Scientist: The target is acyl carrier protein from Streptomyces, with this sequence: MPLTYDTLVSVLAEVTGVDEELITPQTTLLDIEMDSLLLVEFAVVLEERHGVDLADNLDLTQGSTIADLVQALAEQSPNAAAAPSTTAAQ

The starting minibinder is: SRHYAKEYVRRALEEFIREEGEDEEALRRLLRRLIDVLEELIEEDEDEEFDEVIELLREYRPRMSRRHRRYIRYAIKFFESLRERKKEAAQ

Backbone model:
Amino acid sequence: MPLTYDTLVSVLAEVTGVDEELITPQTTLLDIEMDSLLLVEFAVVLEERHGVDLADNLDLTQGSTIADLVQALAEQSPNAAAAPSTTAAQ
Amino acid sequence: SRHYAKEYVRRALEEFIREEGEDEEALRRLLRRLIDVLEELIEEDEDEEFDEVIELLREYRPRMSRRHRRYIRYAIKFFESLRERKKEAAQ
């Protein structure tokens, strides 16, 4: 199931406690006070709820925007039509 | 100074497994301690001691719940990536 911008913002708001209406595509991870602990928590939530493995895309920095995050995840997680043989769907 | 990071982390891991390994607050306290150590080691360019701490995390990870192992996995990957990016920027 593809991850949407709205879903990412919802999870970010939940993890950081920032009001989701204040989060925009130009918001940086620093703006919402996303430190190392919260980034790890965010990654776990994404994996548990949406099956997204963020581990190979943790080159995000405090200056990264929400748009950067969305783009990175969209490039990594195409729809399951071409899923690798190592997934449970195999 | 760096001799202490591995011993400190080992003690934190043992405390977590023995006494507080089942609740979320204990996990958050452990993660804060690990993050503080790893950030300091990266800042001070202590590559050997950083590697020792990472190996220690890998050693203890199988003794944790499946959920907690995910947190440790992401912490390891995040800090390995951060150190590599810092080293590339310094070159």
């Amino acid at each position: 199931m593809p991850l949407t911008y709205d879903t990412l913002v919802s999870v970010l708001a939940e993890v950081t406690g920032v009001d989701e209406e204040l989060i925009t595509p130009q918001t940086t991870l620093l703006d919402i006070e996303m430190d190392s602990l919260l980034l790890v928590e965010f990654a776990v939530v994404l994996e548990e709820r949406h099956g997204v493995d963020l581990a190979d895309n943790l080159d995000l920095t405090q200056g990264s925007t929400i748009a950067d995050l969305v783009q990175a995840l969209a490039e990594q997680s195409p729809n399951a039509a071409a899923a690798p043989s190592t997934t449970a769907a195999q | 100074s760096r001799h202490y990071a591995k011993e400190y982390v080992r003690r934190a891991l043992e405390e977590f497994i023995r006494e507080e390994g089942e609740d979320e607050e204990a996990l958050r306290r452990l993660l804060r301690r690990l993050i503080d150590v790893l950030e300091e080691l990266i800042e001070e360019d202590e590559d050997e001691e950083f590697d020792e701490v990472i190996e220690l995390l890998r050693e203890y990870r199988p003794r944790m719940s499946r959920r907690h192992r995910r947190y440790i996995r992401y912490a390891i990957k995040f800090f390995e990536s951060l150190r590599e990016r810092k080293k590339e920027a310094a070159q």

Colleague: All the structures and binding outcomes here are computed rather than measured.

Scientist: What do the binder mutations E39→R in helix 2 and F78→W in helix 4 do?

Colleague: Together they leave predicted binding about the same. R39 loses the glutamate's hydrogen bond to target S36, while W78 gains one and keeps the phenylalanine's contacts with target S36, L39 and L58. The changes may offset each other. The starting design stays.

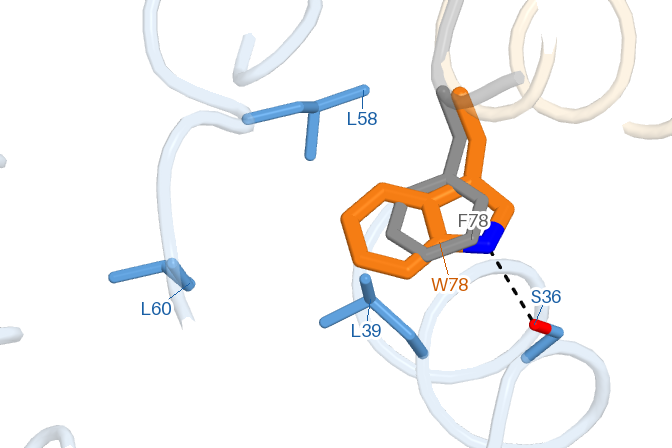
F78→W beside target S36, L39 and L58, with the old side chain gray, the new one orange and target residues blue. Each close-up shows one of several predicted models, with close polar atoms joined by dashes; the discussion ignores those that don't recur across predictions.

Scientist: What about F78→L on its own?

Colleague: That is predicted to improve binding, and it becomes the best design so far. L78 touches the same target residues, S36, L39 and L58. Elsewhere, binder R32 now meets target L37, and binder R85 forms a salt bridge with target D59. A smaller, still hydrophobic side chain may let the binder settle more snugly than an aromatic ring does.

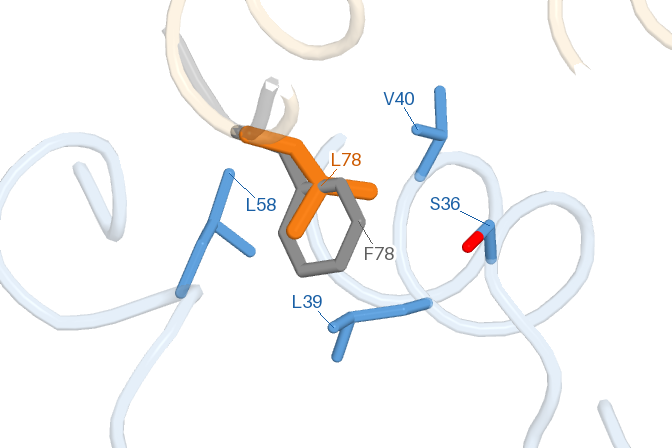
F78→L with target S36, L39, V40 and L58.

Scientist: And L31→I with I35→M, both in helix 2?

Colleague: The variant underperforms badly in silico, so neither is kept. Both positions still touch target L37, and M35 still reaches target S36. Binder R28 gains contact with L37, while R85 loses its salt bridge. These small shifts hardly explain so large a drop, though the surface around L37 may be sensitive to side-chain shape.

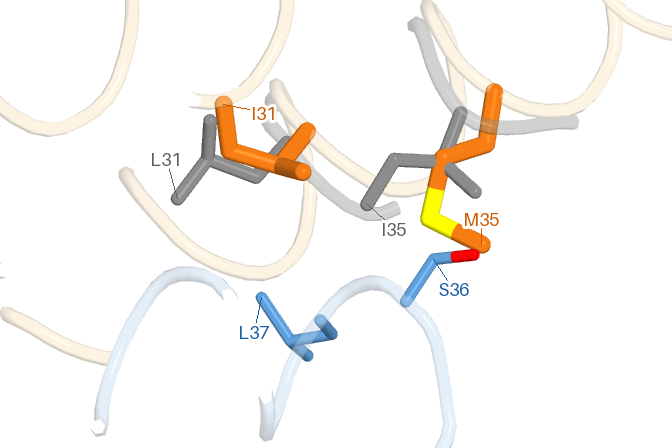
L31→I and I35→M beside target S36 and L37.

Scientist: How does F16→M in helix 1 fare?

Colleague: Predicted binding is essentially unchanged, and the mutation is left behind. Neither side chain has a lasting hold on the target. Binder L78 loses contact with target L58 and R85 loses its salt bridge, apparently at little cost.

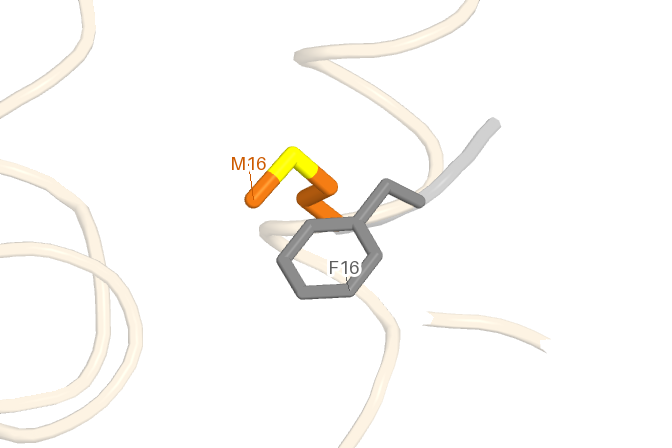
F16→M, with the old binder laid onto the new pose and no target residue near enough to draw.

Scientist: Back in helix 2, what happens with R28→H and L31→A?

Colleague: They are predicted to impair binding severely and are dropped. R28 forms a salt bridge with target E41, which the shorter, mostly neutral histidine hardly reaches. L31 rests against target L37, which alanine only grazes. Either loss could be responsible, as the two come together.

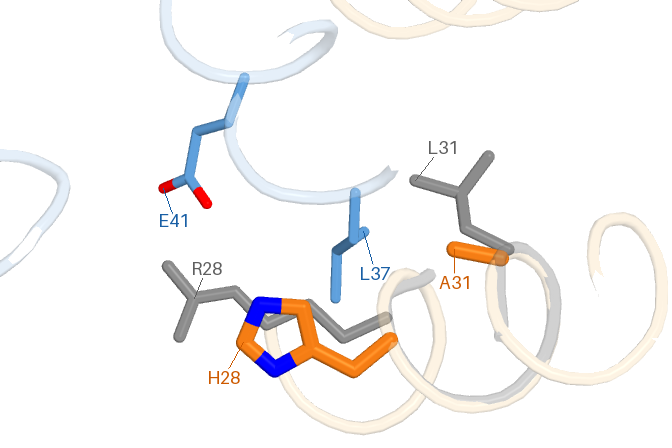
R28→H and L31→A with target L37 and E41.

Scientist: What does K77→A in helix 4 do?

Colleague: It makes no real difference in silico, so K77 stays. Alanine touches target A55 just as lysine does, suggesting that this contact needs only the part of the side chain nearest the backbone.

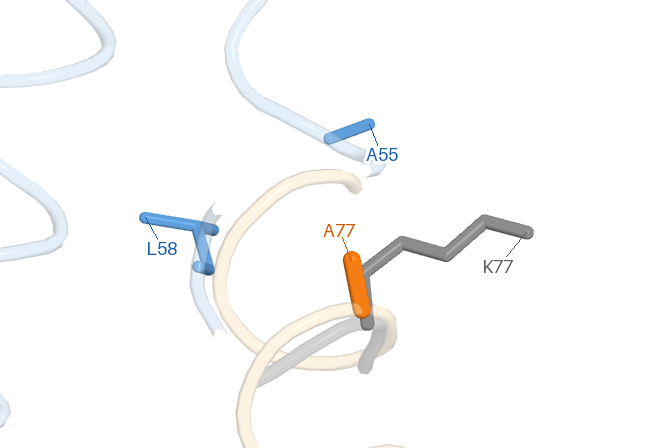
K77→A near target A55 and L58.

Scientist: And E39→H in helix 2?

Colleague: This variant is predicted to bind about as well as the best design so far and is not adopted. Histidine preserves the hydrogen bond to target S36, and binder R67 gains some packing against target E48. A serine hydroxyl can pair with either side chain, so the negative charge seems dispensable.

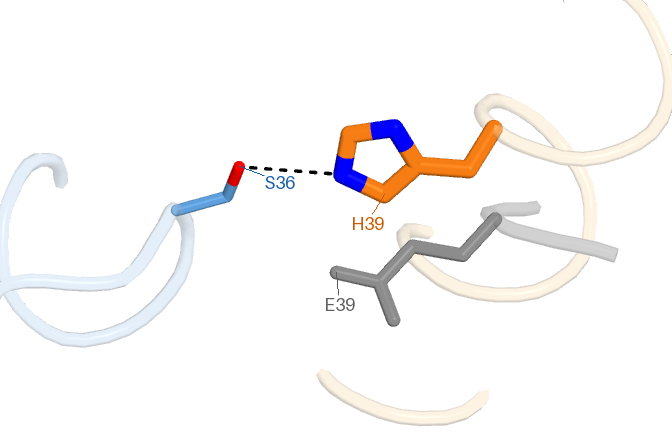
E39→H beside target S36.

Scientist: What about Y71→I in helix 4?

Colleague: It is predicted to bind much worse, so the tyrosine stays. Y71 lies across V40, E41 and V44 on the target's helix. With isoleucine, the binder cannot be placed reliably, so the new contacts are unknown. A short, branched side chain may be unable to cover the surface that the broad ring does.

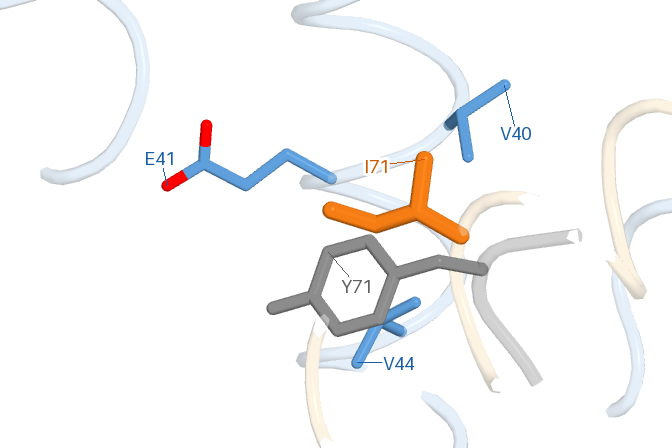
Y71→I with target V40, E41 and V44.

Scientist: How does R70→F, next door, turn out?

Colleague: It is predicted to diminish binding sharply and is discarded. R70 forms salt bridges with target E47 and E48. Phenylalanine touches both, along with target V44, but cannot balance their charge. Binder R73 picks up a salt bridge to E47 and R67 leans against E48, yet this acidic patch still seems to need a positive charge at position 70.

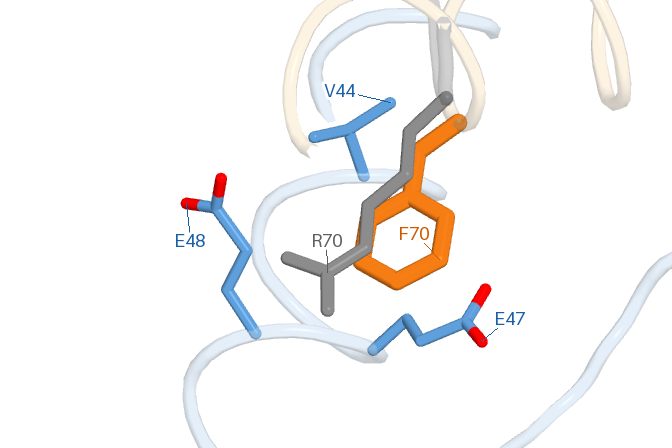
R70→F with target V44, E47 and E48.

Scientist: What do Y74→F, K77→V and F79→W do together in helix 4?

Colleague: The combination underperforms in silico, and none is carried forward. Without the hydroxyl, F74 loses the hydrogen bonds to target E47 and D53. It also slips off target V40, though its other packing survives. V77 adds target L58 to its A55 contact, and W79 gives up a faint touch on target S36. Elsewhere, binder R28 and R73 gain contacts and R85 loses its salt bridge. The missing hydroxyl is a plausible cause, but it is not isolated.

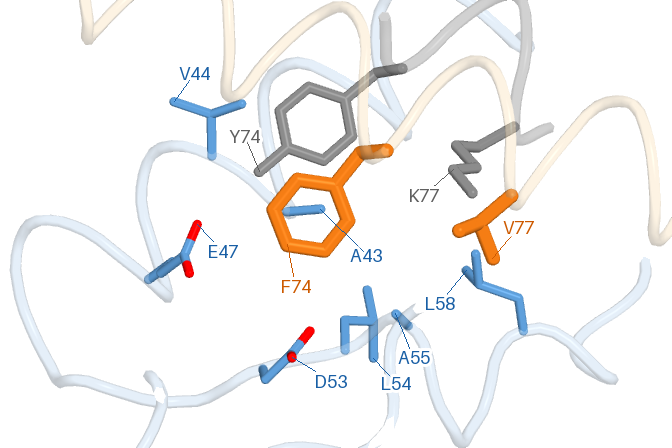
Y74→F and K77→V with target residues including E47, D53, A55 and L58.

Scientist: And R73→K, A75→I and L82→R, in the same helix?

Colleague: These are predicted to boost binding, and all three enter the best design so far. K73 forms salt bridges with both target E47 and D53, where arginine pairs only with D53. I75 sits against target V40, which alanine scarcely reaches. R82 makes a hydrogen bond to target S36, where leucine has no regular partner. Each suits the local chemistry, so none can take sole credit.

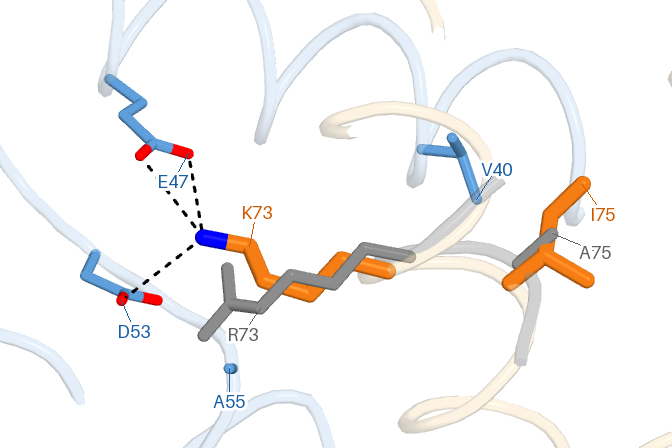
R73→K and A75→I with target V40, E47, D53 and A55.

Scientist: What about E20→P in a binder loop, with S81→I in helix 4?

Colleague: The pair outperforms the best design so far in silico and takes its place. S81 only brushes target D59, whereas the larger, hydrophobic isoleucine fits against both L58 and D59 in that target loop. Position 20 stays clear of the target, though proline might stiffen the binder's loop. The added packing is the more visible explanation, but either mutation could contribute.

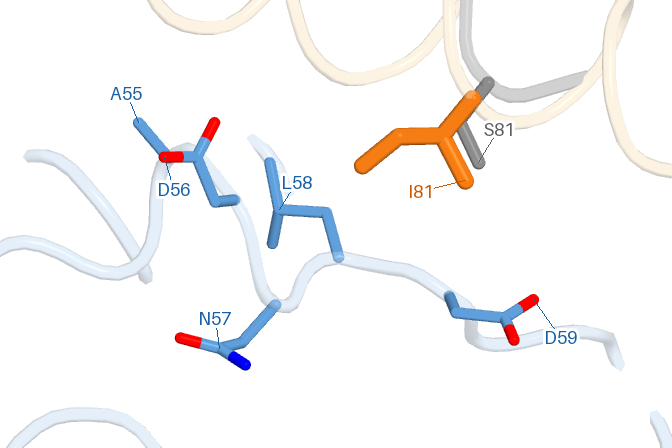
S81→I beside the target loop from A55 to D59.

Scientist: What happens when D36→N in helix 2 is combined with K77→A?

Colleague: This variant is predicted to bind better, and both mutations are kept. Binder position 36 makes no consistent target contact either way. A77 still touches target A55 but loses the salt bridge that K77 makes with target D56 in this background, so the contacts don't explain the gain. Removing a negative charge might help against an acidic target. Still, although K77→A alone was neutral, that was in an earlier design, so D36→N cannot simply be credited.

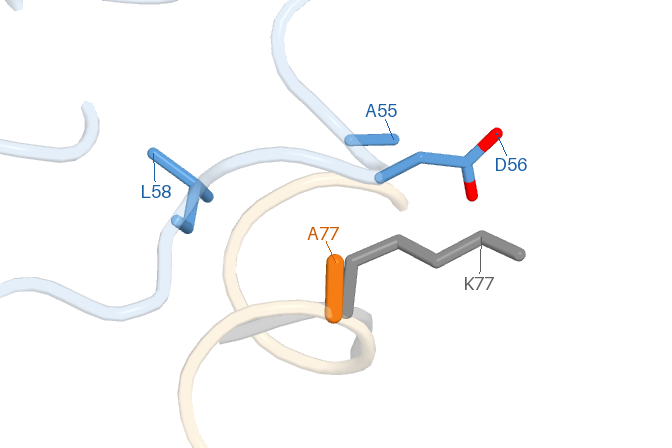
K77→A with target A55, D56 and L58.

Scientist: How about R32→D in helix 2 with R82→F in helix 4?

Colleague: They are predicted to impair binding and are set aside. The long R32 side chain lies against target L37, which aspartate barely reaches. Phenylalanine cannot make R82's hydrogen bond and only skims target S36. Binder R28 gains contact with L37, while Y74 loses target L58. The variant is also more negative, which may not suit this target.

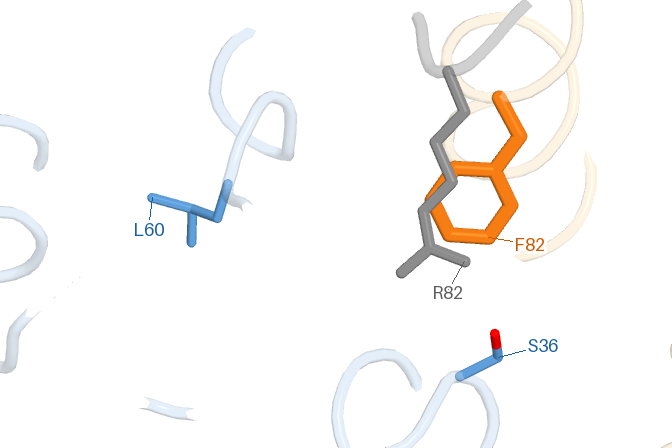
R82→F near target S36 and L60.

Scientist: And Y74→L with R82→H, both in helix 4?

Colleague: Here the prediction is far worse binding, so neither stays. Y74 hydrogen-bonds to target E47, D53 and the backbone of L54. Leucine keeps contact with target V40, A43, V44 and A55, but loses those bonds and the packing against E47, L54 and L58. H82 also lets go of target S36. Both variants that replace Y74 do worse, suggesting that its ring and hydroxyl matter, though each carries other mutations.

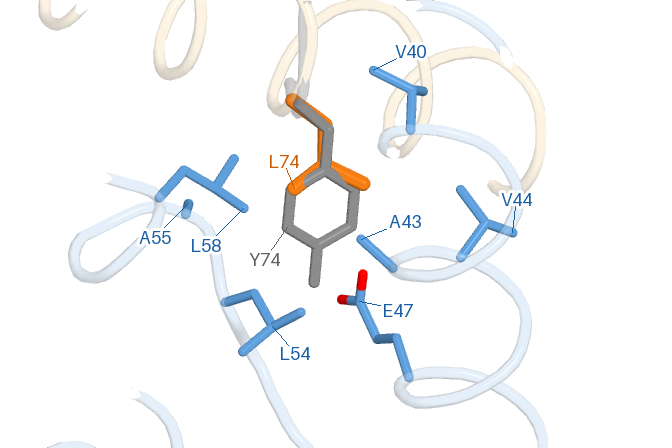
Y74→L with target residues including V40, V44, E47, L54 and L58.

Scientist: What do R32→Q in helix 2 and A77→I in helix 4 give?

Colleague: This pair is predicted to diminish binding and is not kept. Q32, like the aspartate before it, hardly meets target L37. I77 adds contact with target L58 and retains A55, but binder Y74 loses its own contact with A55. The branched side chain may crowd the tyrosine, or the missing arginine may be what matters.

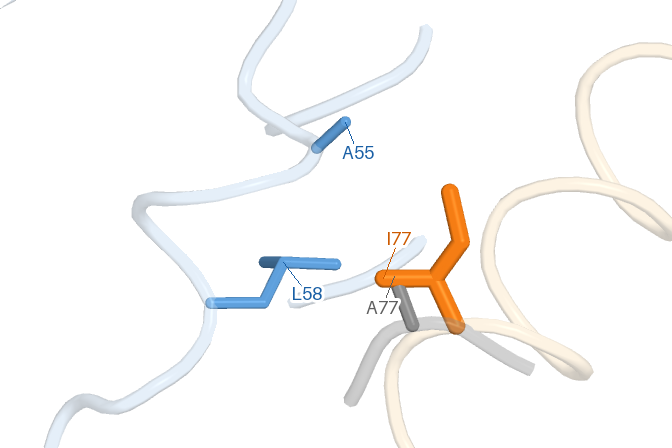
A77→I with target A55 and L58.

Scientist: Which design is best overall?

Colleague: The one carrying E20→P, D36→N, R73→K, A75→I, K77→A, F78→L, S81→I and L82→R. It is predicted to bind far better than the starting design, with a confidently modelled interface. Its sequence is: SRHYAKEYVRRALEEFIREPGEDEEALRRLLRRLINVLEELIEEDEDEEFDEVIELLREYRPRMSRRHRRYIKYIIALFEIRRERKKEAAQ

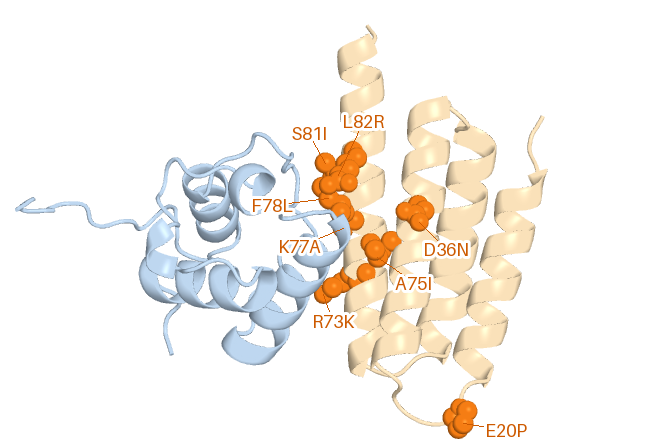
The final complex, with the target pale blue, the binder pale orange and side chains that differ from the start as orange spheres.

Scientist: So what does this target want from a binder?

Colleague: The predictions favor a hydrophobic center bordered by positive charge, supplied mostly by binder helix 4. Y71 covers target V40 and V44, and Y74 combines broad packing with hydrogen bonds to target E47, D53 and L54. Aliphatic side chains fill in around them: I75 against target V40, L78 against L39 and L58, and I81 against L58. From helix 2, L31, I35 and the long R32 side chain surround target L37.

At the border, they favor basic residues facing the target's acids: R28 for E41, R67 and R70 for E48, R70 and K73 for E47, K73 for D53, and R85 for D59. Target S36 takes hydrogen bonds from R82 and from position 39, where glutamate or histidine serves. Alanine is enough at 77.

The predictions argue against replacing either tyrosine or putting a hydrophobic ring in place of R70. With less certainty, since these mutations come in combinations, they also disfavor reshaping or shortening the side chains around target L37, giving up R28 or R82, and placing branched residues at 77.